The starting design is a 92-residue helical minibinder that rests two of its helices against loops of the target, a putative low-complexity protein from Cyanophyceae.

Target sequence: MDVKELVDRYAAGDRTFSEIDLSKADLQQVDLSQCNFNGANLSGCDLRGADLRQASLAEANLSWANLEGAHLLEASLNGANLEGANLNKALLDGANLFGANLTRADLRGADLKMADLTEADLSFANLDGANLWGAYLTGTKVKYAIGLQTVNPPDDESE

Starting design: MTELEKITKEKRELREQVEDMLESPKVSEKAKEEIAKSFFKATHIYFKYADKLAKAEAEGRSDAEYNAILSEMRREFSAAKKETLALIKKNQ

Structure prediction before any mutation:
Amino acid sequence: MDVKELVDRYAAGDRTFSEIDLSKADLQQVDLSQCNFNGANLSGCDLRGADLRQASLAEANLSWANLEGAHLLEASLNGANLEGANLNKALLDGANLFGANLTRADLRGADLKMADLTEADLSFANLDGANLWGAYLTGTKVKYAIGLQTVNPPDDESE
Amino acid sequence: MTELEKITKEKRELREQVEDMLESPKVSEKAKEEIAKSFFKATHIYFKYADKLAKAEAEGRSDAEYNAILSEMRREFSAAKKETLALIKKNQ
């Protein structure tokens, strides 16, 4: 499937795109709200400013995707692979990131208010300036993360 | 309004009440942790069933199968919501 087909199907009211391969696609500023991308390959995609509010992205591959400024309000990212993703200033308010792989992710200035980060892996992630108010971090891996309590942090410390 | 939309609205309303408790200086840190844990259990239930519904749609399952998942979602979410509201009431 290519970007033109995705956009055409969305405009026709289709929201079901589970397990599709759109790796490295340019999806900047596309409206994909409420879409089902569960298990999709979105690795290396350009999703800057995309609207993914309330999208289902459970177990999707978003590794190395550019999600800068993406709108992810209440999105489901349960078990998603976000390794090395650019989430700078992403809007993740209320998002489900349970068990997500956020290793090496850039989360600078991200809005994670009330997000579920239970059992997520933030190892080597940069959270400088992120809003973590009310976020739930039980069992979250934070080894070498920046912007939490980074001066000599203990292994597996959660916030 | 669909049943899923009603449950989603209830989740948002519950979140607002939880936020009020988490902001309150009159609520102990232990109570805030208990309330947060209960709330995130409820949201985990919500997202678990949202994922099942999305899978049912993707697989082209019948309306009866879809509505059975939705009925179970309603039952489990309502029970979890009730637990969270009880903790809020206990600590007001």

Helix 1 of the binder forms salt bridges with the target's Glu74 and Asp93 and leans on its Met114 and Trp133. Helix 2 runs across the target from Tyr136, past Phe98 and Ser76, to Asn36. All structures and binding changes here are computed, with no measurement behind them. Each trial edits the running best, initially this design.

Trial 1 changes Phe39 to Leu and Phe47 to Met. The first ring lies against the target's Met114, the second against its Glu74, Ser76 and Asn96. With these edits, the binder is predicted to rank far below the running best, and it has no reliable pose. Losing broad, rigid aromatic surfaces may be the cause, though the two edits cannot be separated.

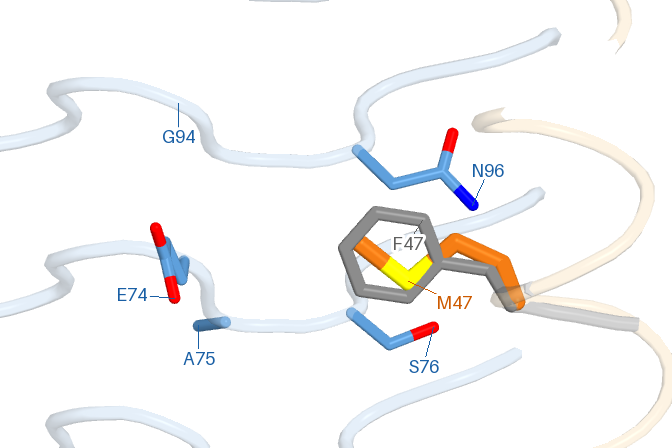
Phe47 to Met, overlaid on the earlier pose near target Glu74, Ser76 and Asn96, with the old side chain gray, the new one orange and target residues blue. Throughout, dashed lines are the polar contacts of just the one model drawn; only those that persist from model to model count as bonds in the text.

Trial 2 changes Thr43 to Asn, at a helix 2 position with no lasting target contact. The variant is predicted to bind better and becomes the running best. Asn43 just grazes the target's Asp116. A neutral amide may suit the edge of a carboxylate, but so faint a contact explains little.

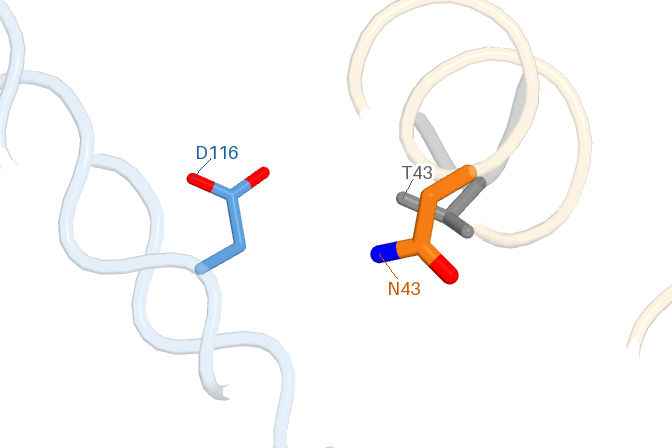
Thr43 to Asn, beside target Asp116.

Trial 3 changes Glu19 to Ile in helix 1, where the glutamate rests on the target's Met114 and Trp133. The predicted verdict is weaker binding, so Glu19 stays. Isoleucine touches the same two residues, leaving the loss unexplained by contacts. Perhaps glutamate's charge suits the target's nearby Lys113.

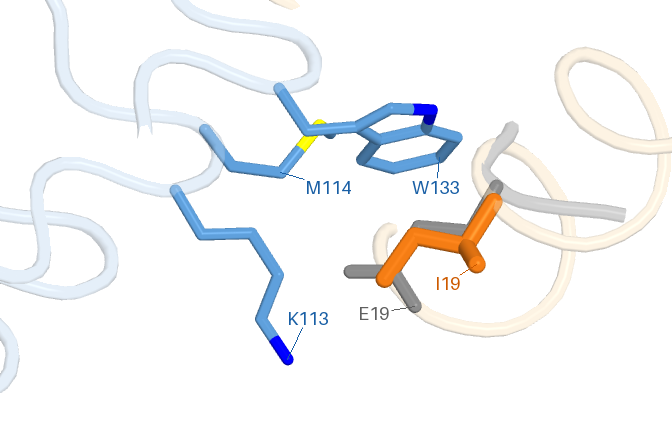
Glu19 to Ile, with target Lys113, Met114 and Trp133.

Trial 4 changes Asn43, which brushes the target's Asp116, to Glu. In the model this is very harmful to binding, and the edit is dropped. The binder can no longer be placed with confidence. A longer, negatively charged side chain probably repels Asp116, as neither threonine nor asparagine would.

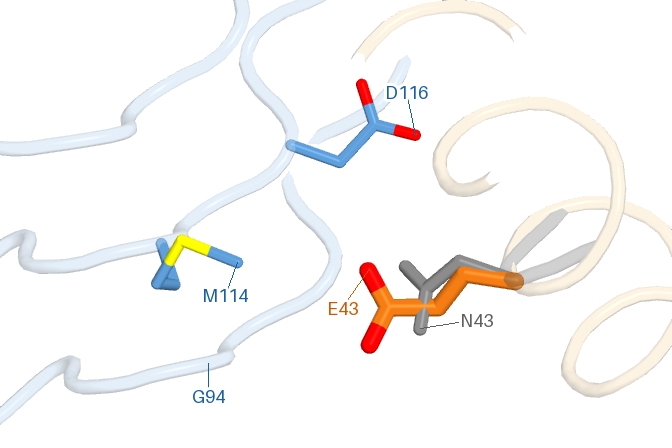
Asn43 to Glu, overlaid on the earlier pose near target Gly94, Met114 and Asp116.

Trial 5 pairs Glu19 to Ile with Glu76 to Lys. Glu19 lies on the target's Met114 and Trp133, while Glu76, in helix 3, has no regular partner on the target. The computed verdict is a loss, and neither edit is kept. Ile19 retains both neighbors and Lys76 finds none. Since Ile19 alone also does worse, it may account for the result.

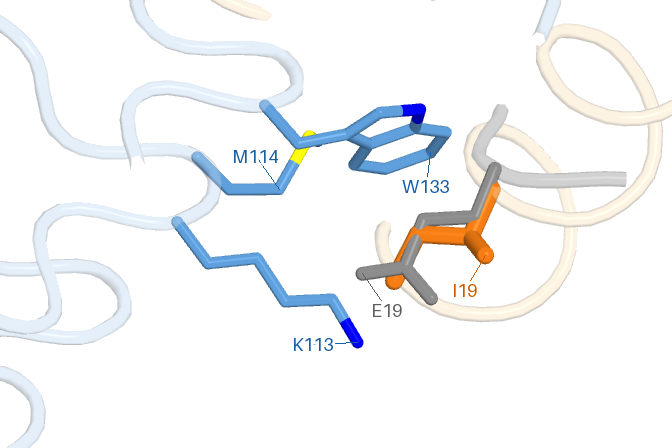
Glu19 to Ile in the double variant, with target Lys113, Met114 and Trp133.

Trial 6 changes Glu29 to Leu, at a helix 2 position clear of the target. Introduced into the running best, it produces essentially no change in predicted binding and is not adopted. Leucine also stays out of contact, so its hydrophobic surface presumably has nothing on the target to bury itself against.

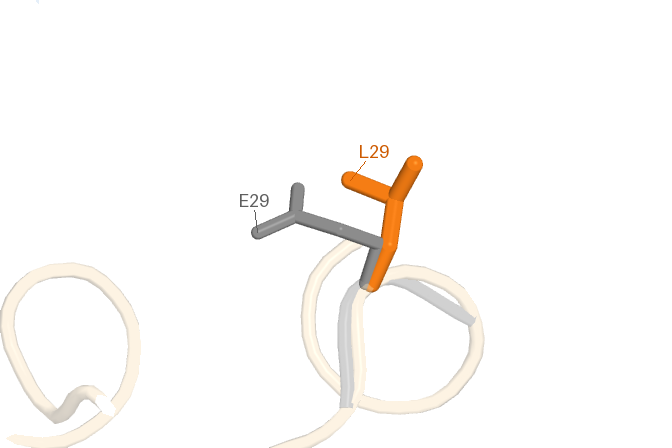
Glu29 to Leu, with no target residue close enough to draw.

Trial 7 changes Lys37, which lies against the target's Tyr136, to Ile. The binder is predicted to rank far below the running best, so lysine remains. Ile37 still meets Tyr136, and the contacts alone do not explain the drop. A long, flexible chain with a positive tip may fit an aromatic ring better than a short, branched one.

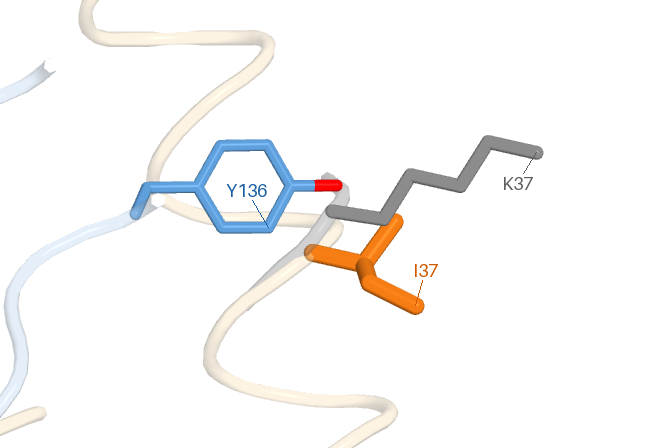
Lys37 to Ile, beside target Tyr136.

Trial 8 changes Phe40 to Ile. This helix 2 ring spans the target's Met114, Ala115, Asp116 and Tyr136. The variant is a much worse binder in the prediction and is discarded. No dependable pose emerges. Isoleucine is hydrophobic too, but probably lacks the reach and flat face to cover this patch.

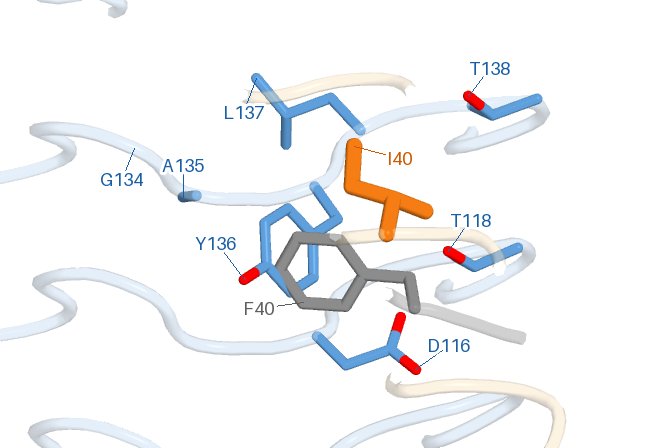
Phe40 to Ile, with target Asp116, Gly134, Ala135 and Tyr136 among the residues drawn.

Trial 9 changes Glu19 to Met and Asp51 to Arg. Glu19 contacts the target's Met114 and Trp133, and in the running best Asp51 hydrogen-bonds to its Ser56, Ser76 and Asn78. Binding is expected to be severely impaired, and both edits are left behind. The pose becomes uncertain. Bulky arginine plausibly disrupts bonds made by a compact acceptor, although Met19 may share the blame.

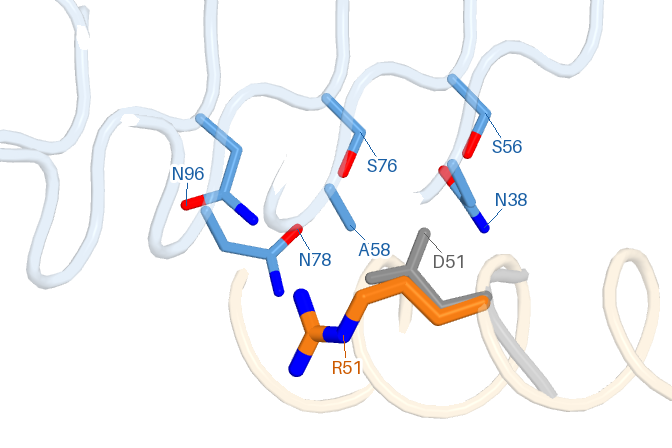
Asp51 to Arg, overlaid on the earlier pose near target Ser56, Ser76 and Asn78.

Trial 10 changes Phe40 to Leu and Ala58 to Gly. Phe40 covers the target's Met114, Ala115, Asp116 and Tyr136, while the binder's Ala58 skims its Thr16, Ser18 and Asn36. The pair harms predicted binding and is not kept. Gly58 preserves those light contacts, but Leu40 reaches only Asp116 and Tyr136. Reduced coverage is a likely cause, and glycine may also loosen the helix.

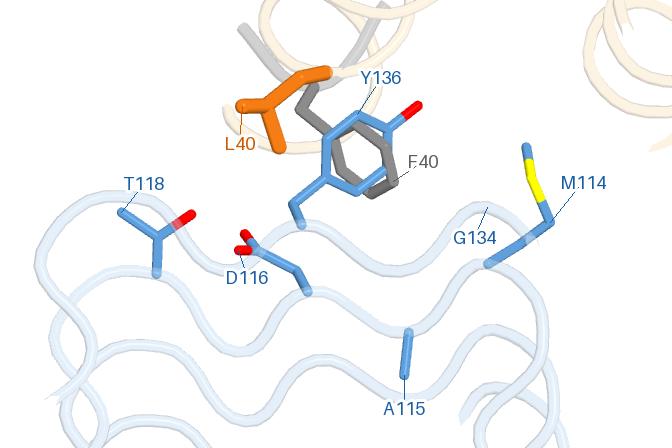
Phe40 to Leu, with target Met114, Ala115, Asp116 and Tyr136.

Trial 11 changes Glu16 to Ser and Ala54 to Lys. Glu16 makes no consistent target contact, and Ala54 has a backbone hydrogen bond with the target's Asn36. The computed verdict is a gain, and both edits enter the running best. Ser16 remains out of contact, while Lys54 lies along the target's Asn36 and Ser56 without that hydrogen bond. The longer side chain may add useful surface, or removing Glu16 may ease repulsion from an acidic target. Neither edit is tested alone.

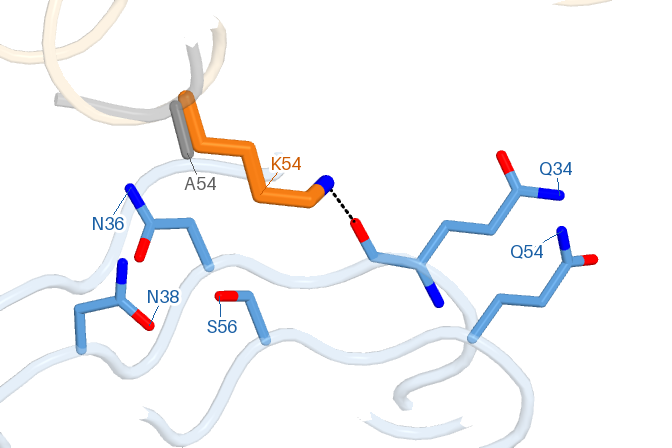
Ala54 to Lys, with target Gln34, Asn36, Asn38 and Ser56.

Trial 12 changes Arg15 to Ile. This helix 1 arginine forms a salt bridge with the target's Asp93 and leans on its Met114, despite the like charge of its Lys113 nearby. The edit produces a large loss in predicted binding and is rejected. The model finds no convincing pose. Isoleucine cannot pair with Asp93, which suggests that the bridge outweighs any repulsion from Lys113.

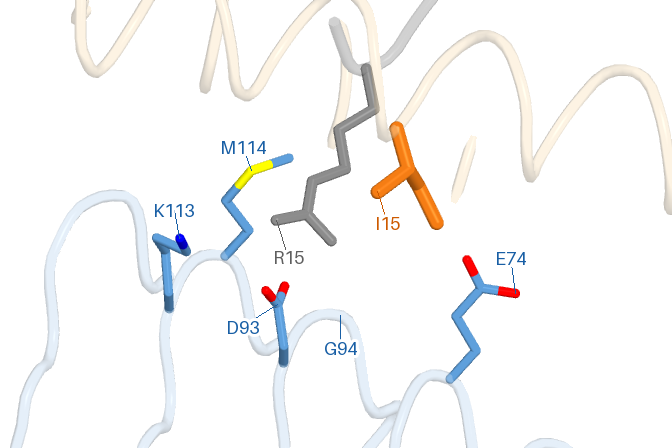
Arg15 to Ile, with target Glu74, Asp93, Lys113 and Met114.

Trial 13 changes Leu22, which rests on the target's Trp133, to Lys. The binder is predicted to rank far below the running best, and leucine stays. Its placement on the target is now unreliable. The likely cost is putting a charge where a compact hydrophobic group shields the tryptophan from water.

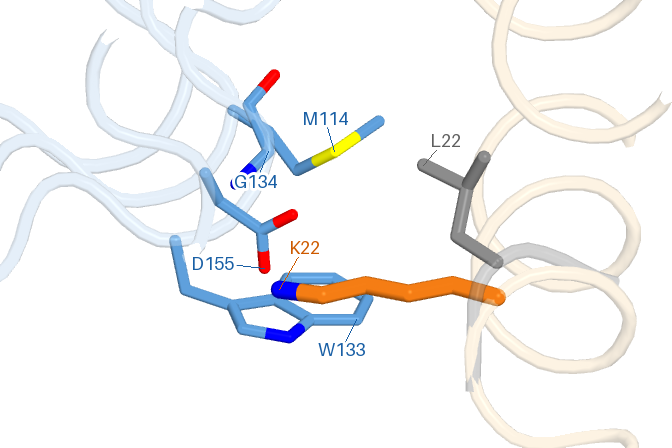
Leu22 to Lys, overlaid on the earlier pose near target Met114 and Trp133.

Trial 14 changes the binder's Ala36, only lightly in contact with the target's Tyr136, to Gln. The variant is predicted to bind much better and becomes the running best. Gln36 hydrogen-bonds to the target backbone at Gly134 and Ala135 and lies against Tyr136. The binder's Lys37 also regains contact with that ring, while its Lys54 loses the target's Ser56. Glutamine seems long enough to bring an amide to backbone groups that alanine cannot engage.

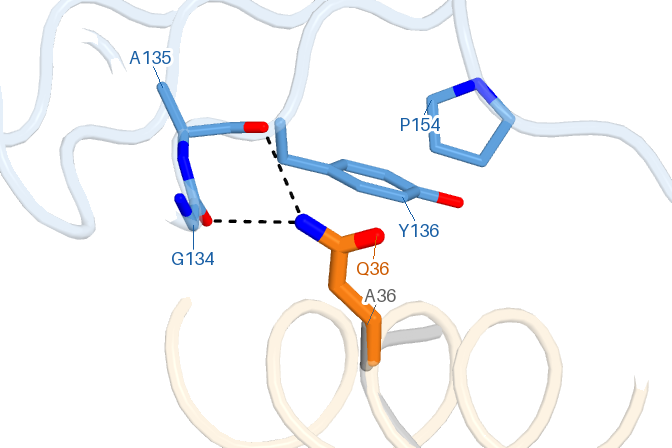
Ala36 to Gln, with target Gly134, Ala135 and Tyr136.

Trial 15 changes Phe40 to Val, again replacing the ring over the target's Met114, Ala115, Asp116 and Tyr136. The model indicates a severe impairment of binding, so Phe40 stays. Valine reaches only Tyr136. Every smaller aliphatic residue tried here comes with a loss, suggesting that the site needs the ring's breadth as well as its hydrophobicity.

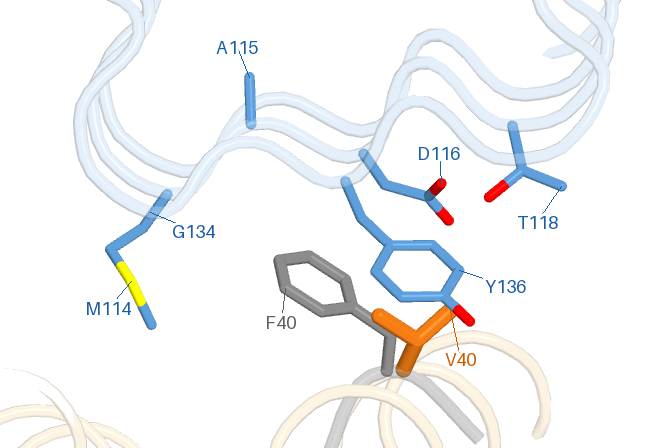
Phe40 to Val, with target Met114, Ala115, Asp116 and Tyr136.

Trial 16 changes Arg15 to Glu, reversing the charge that pairs with the target's Asp93 beside its Lys113 and Met114. This is very harmful to predicted binding and is not retained. Glu15 still touches Met114, but loses the bridge and sits near the target's negative Glu74. Elsewhere, Glu19 gains a salt bridge to the target's Lys113, and Asp51 and Lys54 pick up its Ser56, without making up the loss. Together with the isoleucine result, this points to a need for a long, positive side chain.

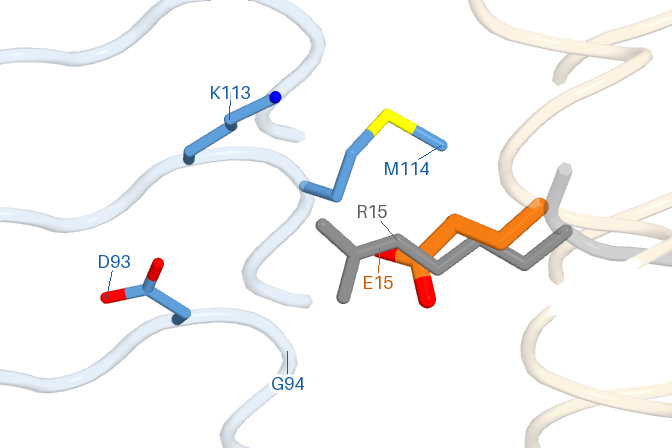
Arg15 to Glu, with target Asp93, Lys113 and Met114.

The best design overall is the one from trial 14, carrying Glu16 to Ser, Ala36 to Gln, Thr43 to Asn and Ala54 to Lys. It is predicted to bind far better than the start, with a confidently modelled interface.

Final design: MTELEKITKEKRELRSQVEDMLESPKVSEKAKEEIQKSFFKANHIYFKYADKLKKAEAEGRSDAEYNAILSEMRREFSAAKKETLALIKKNQ

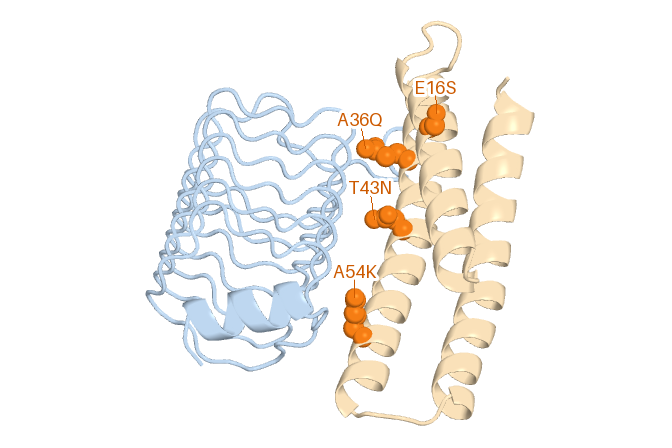
The final complex, with the target pale blue, the binder pale orange and side chains that differ from the start as orange spheres.

The predictions favor a binder that covers the target's Met114, Trp133 and Tyr136 while matching the polar groups around them. On helix 2, that means a broad aromatic ring at position 40, glutamine at 36 to bond with the target backbone, and a long lysine at 37 beside Tyr136. On helix 1, it means arginine at 15 for the target's Asp93, glutamate at 19 and a hydrophobic leucine at 22. Near the target's Asp116, position 43 does best with a neutral amide.

Support is less direct for the binder's Phe39, Phe47 and hydrogen-bonding Asp51, and for its Ser16 and Lys54, all changed only in pairs. Its Lys11 and Arg12, which bridge to the target's Glu74, are untested, as are its Glu23 and His44 contacts. The predictions argue against shrinking Phe40, putting acids at 15 or 43, placing lysine at 22, or substituting isoleucine for the long charged side chains at 15, 19 and 37.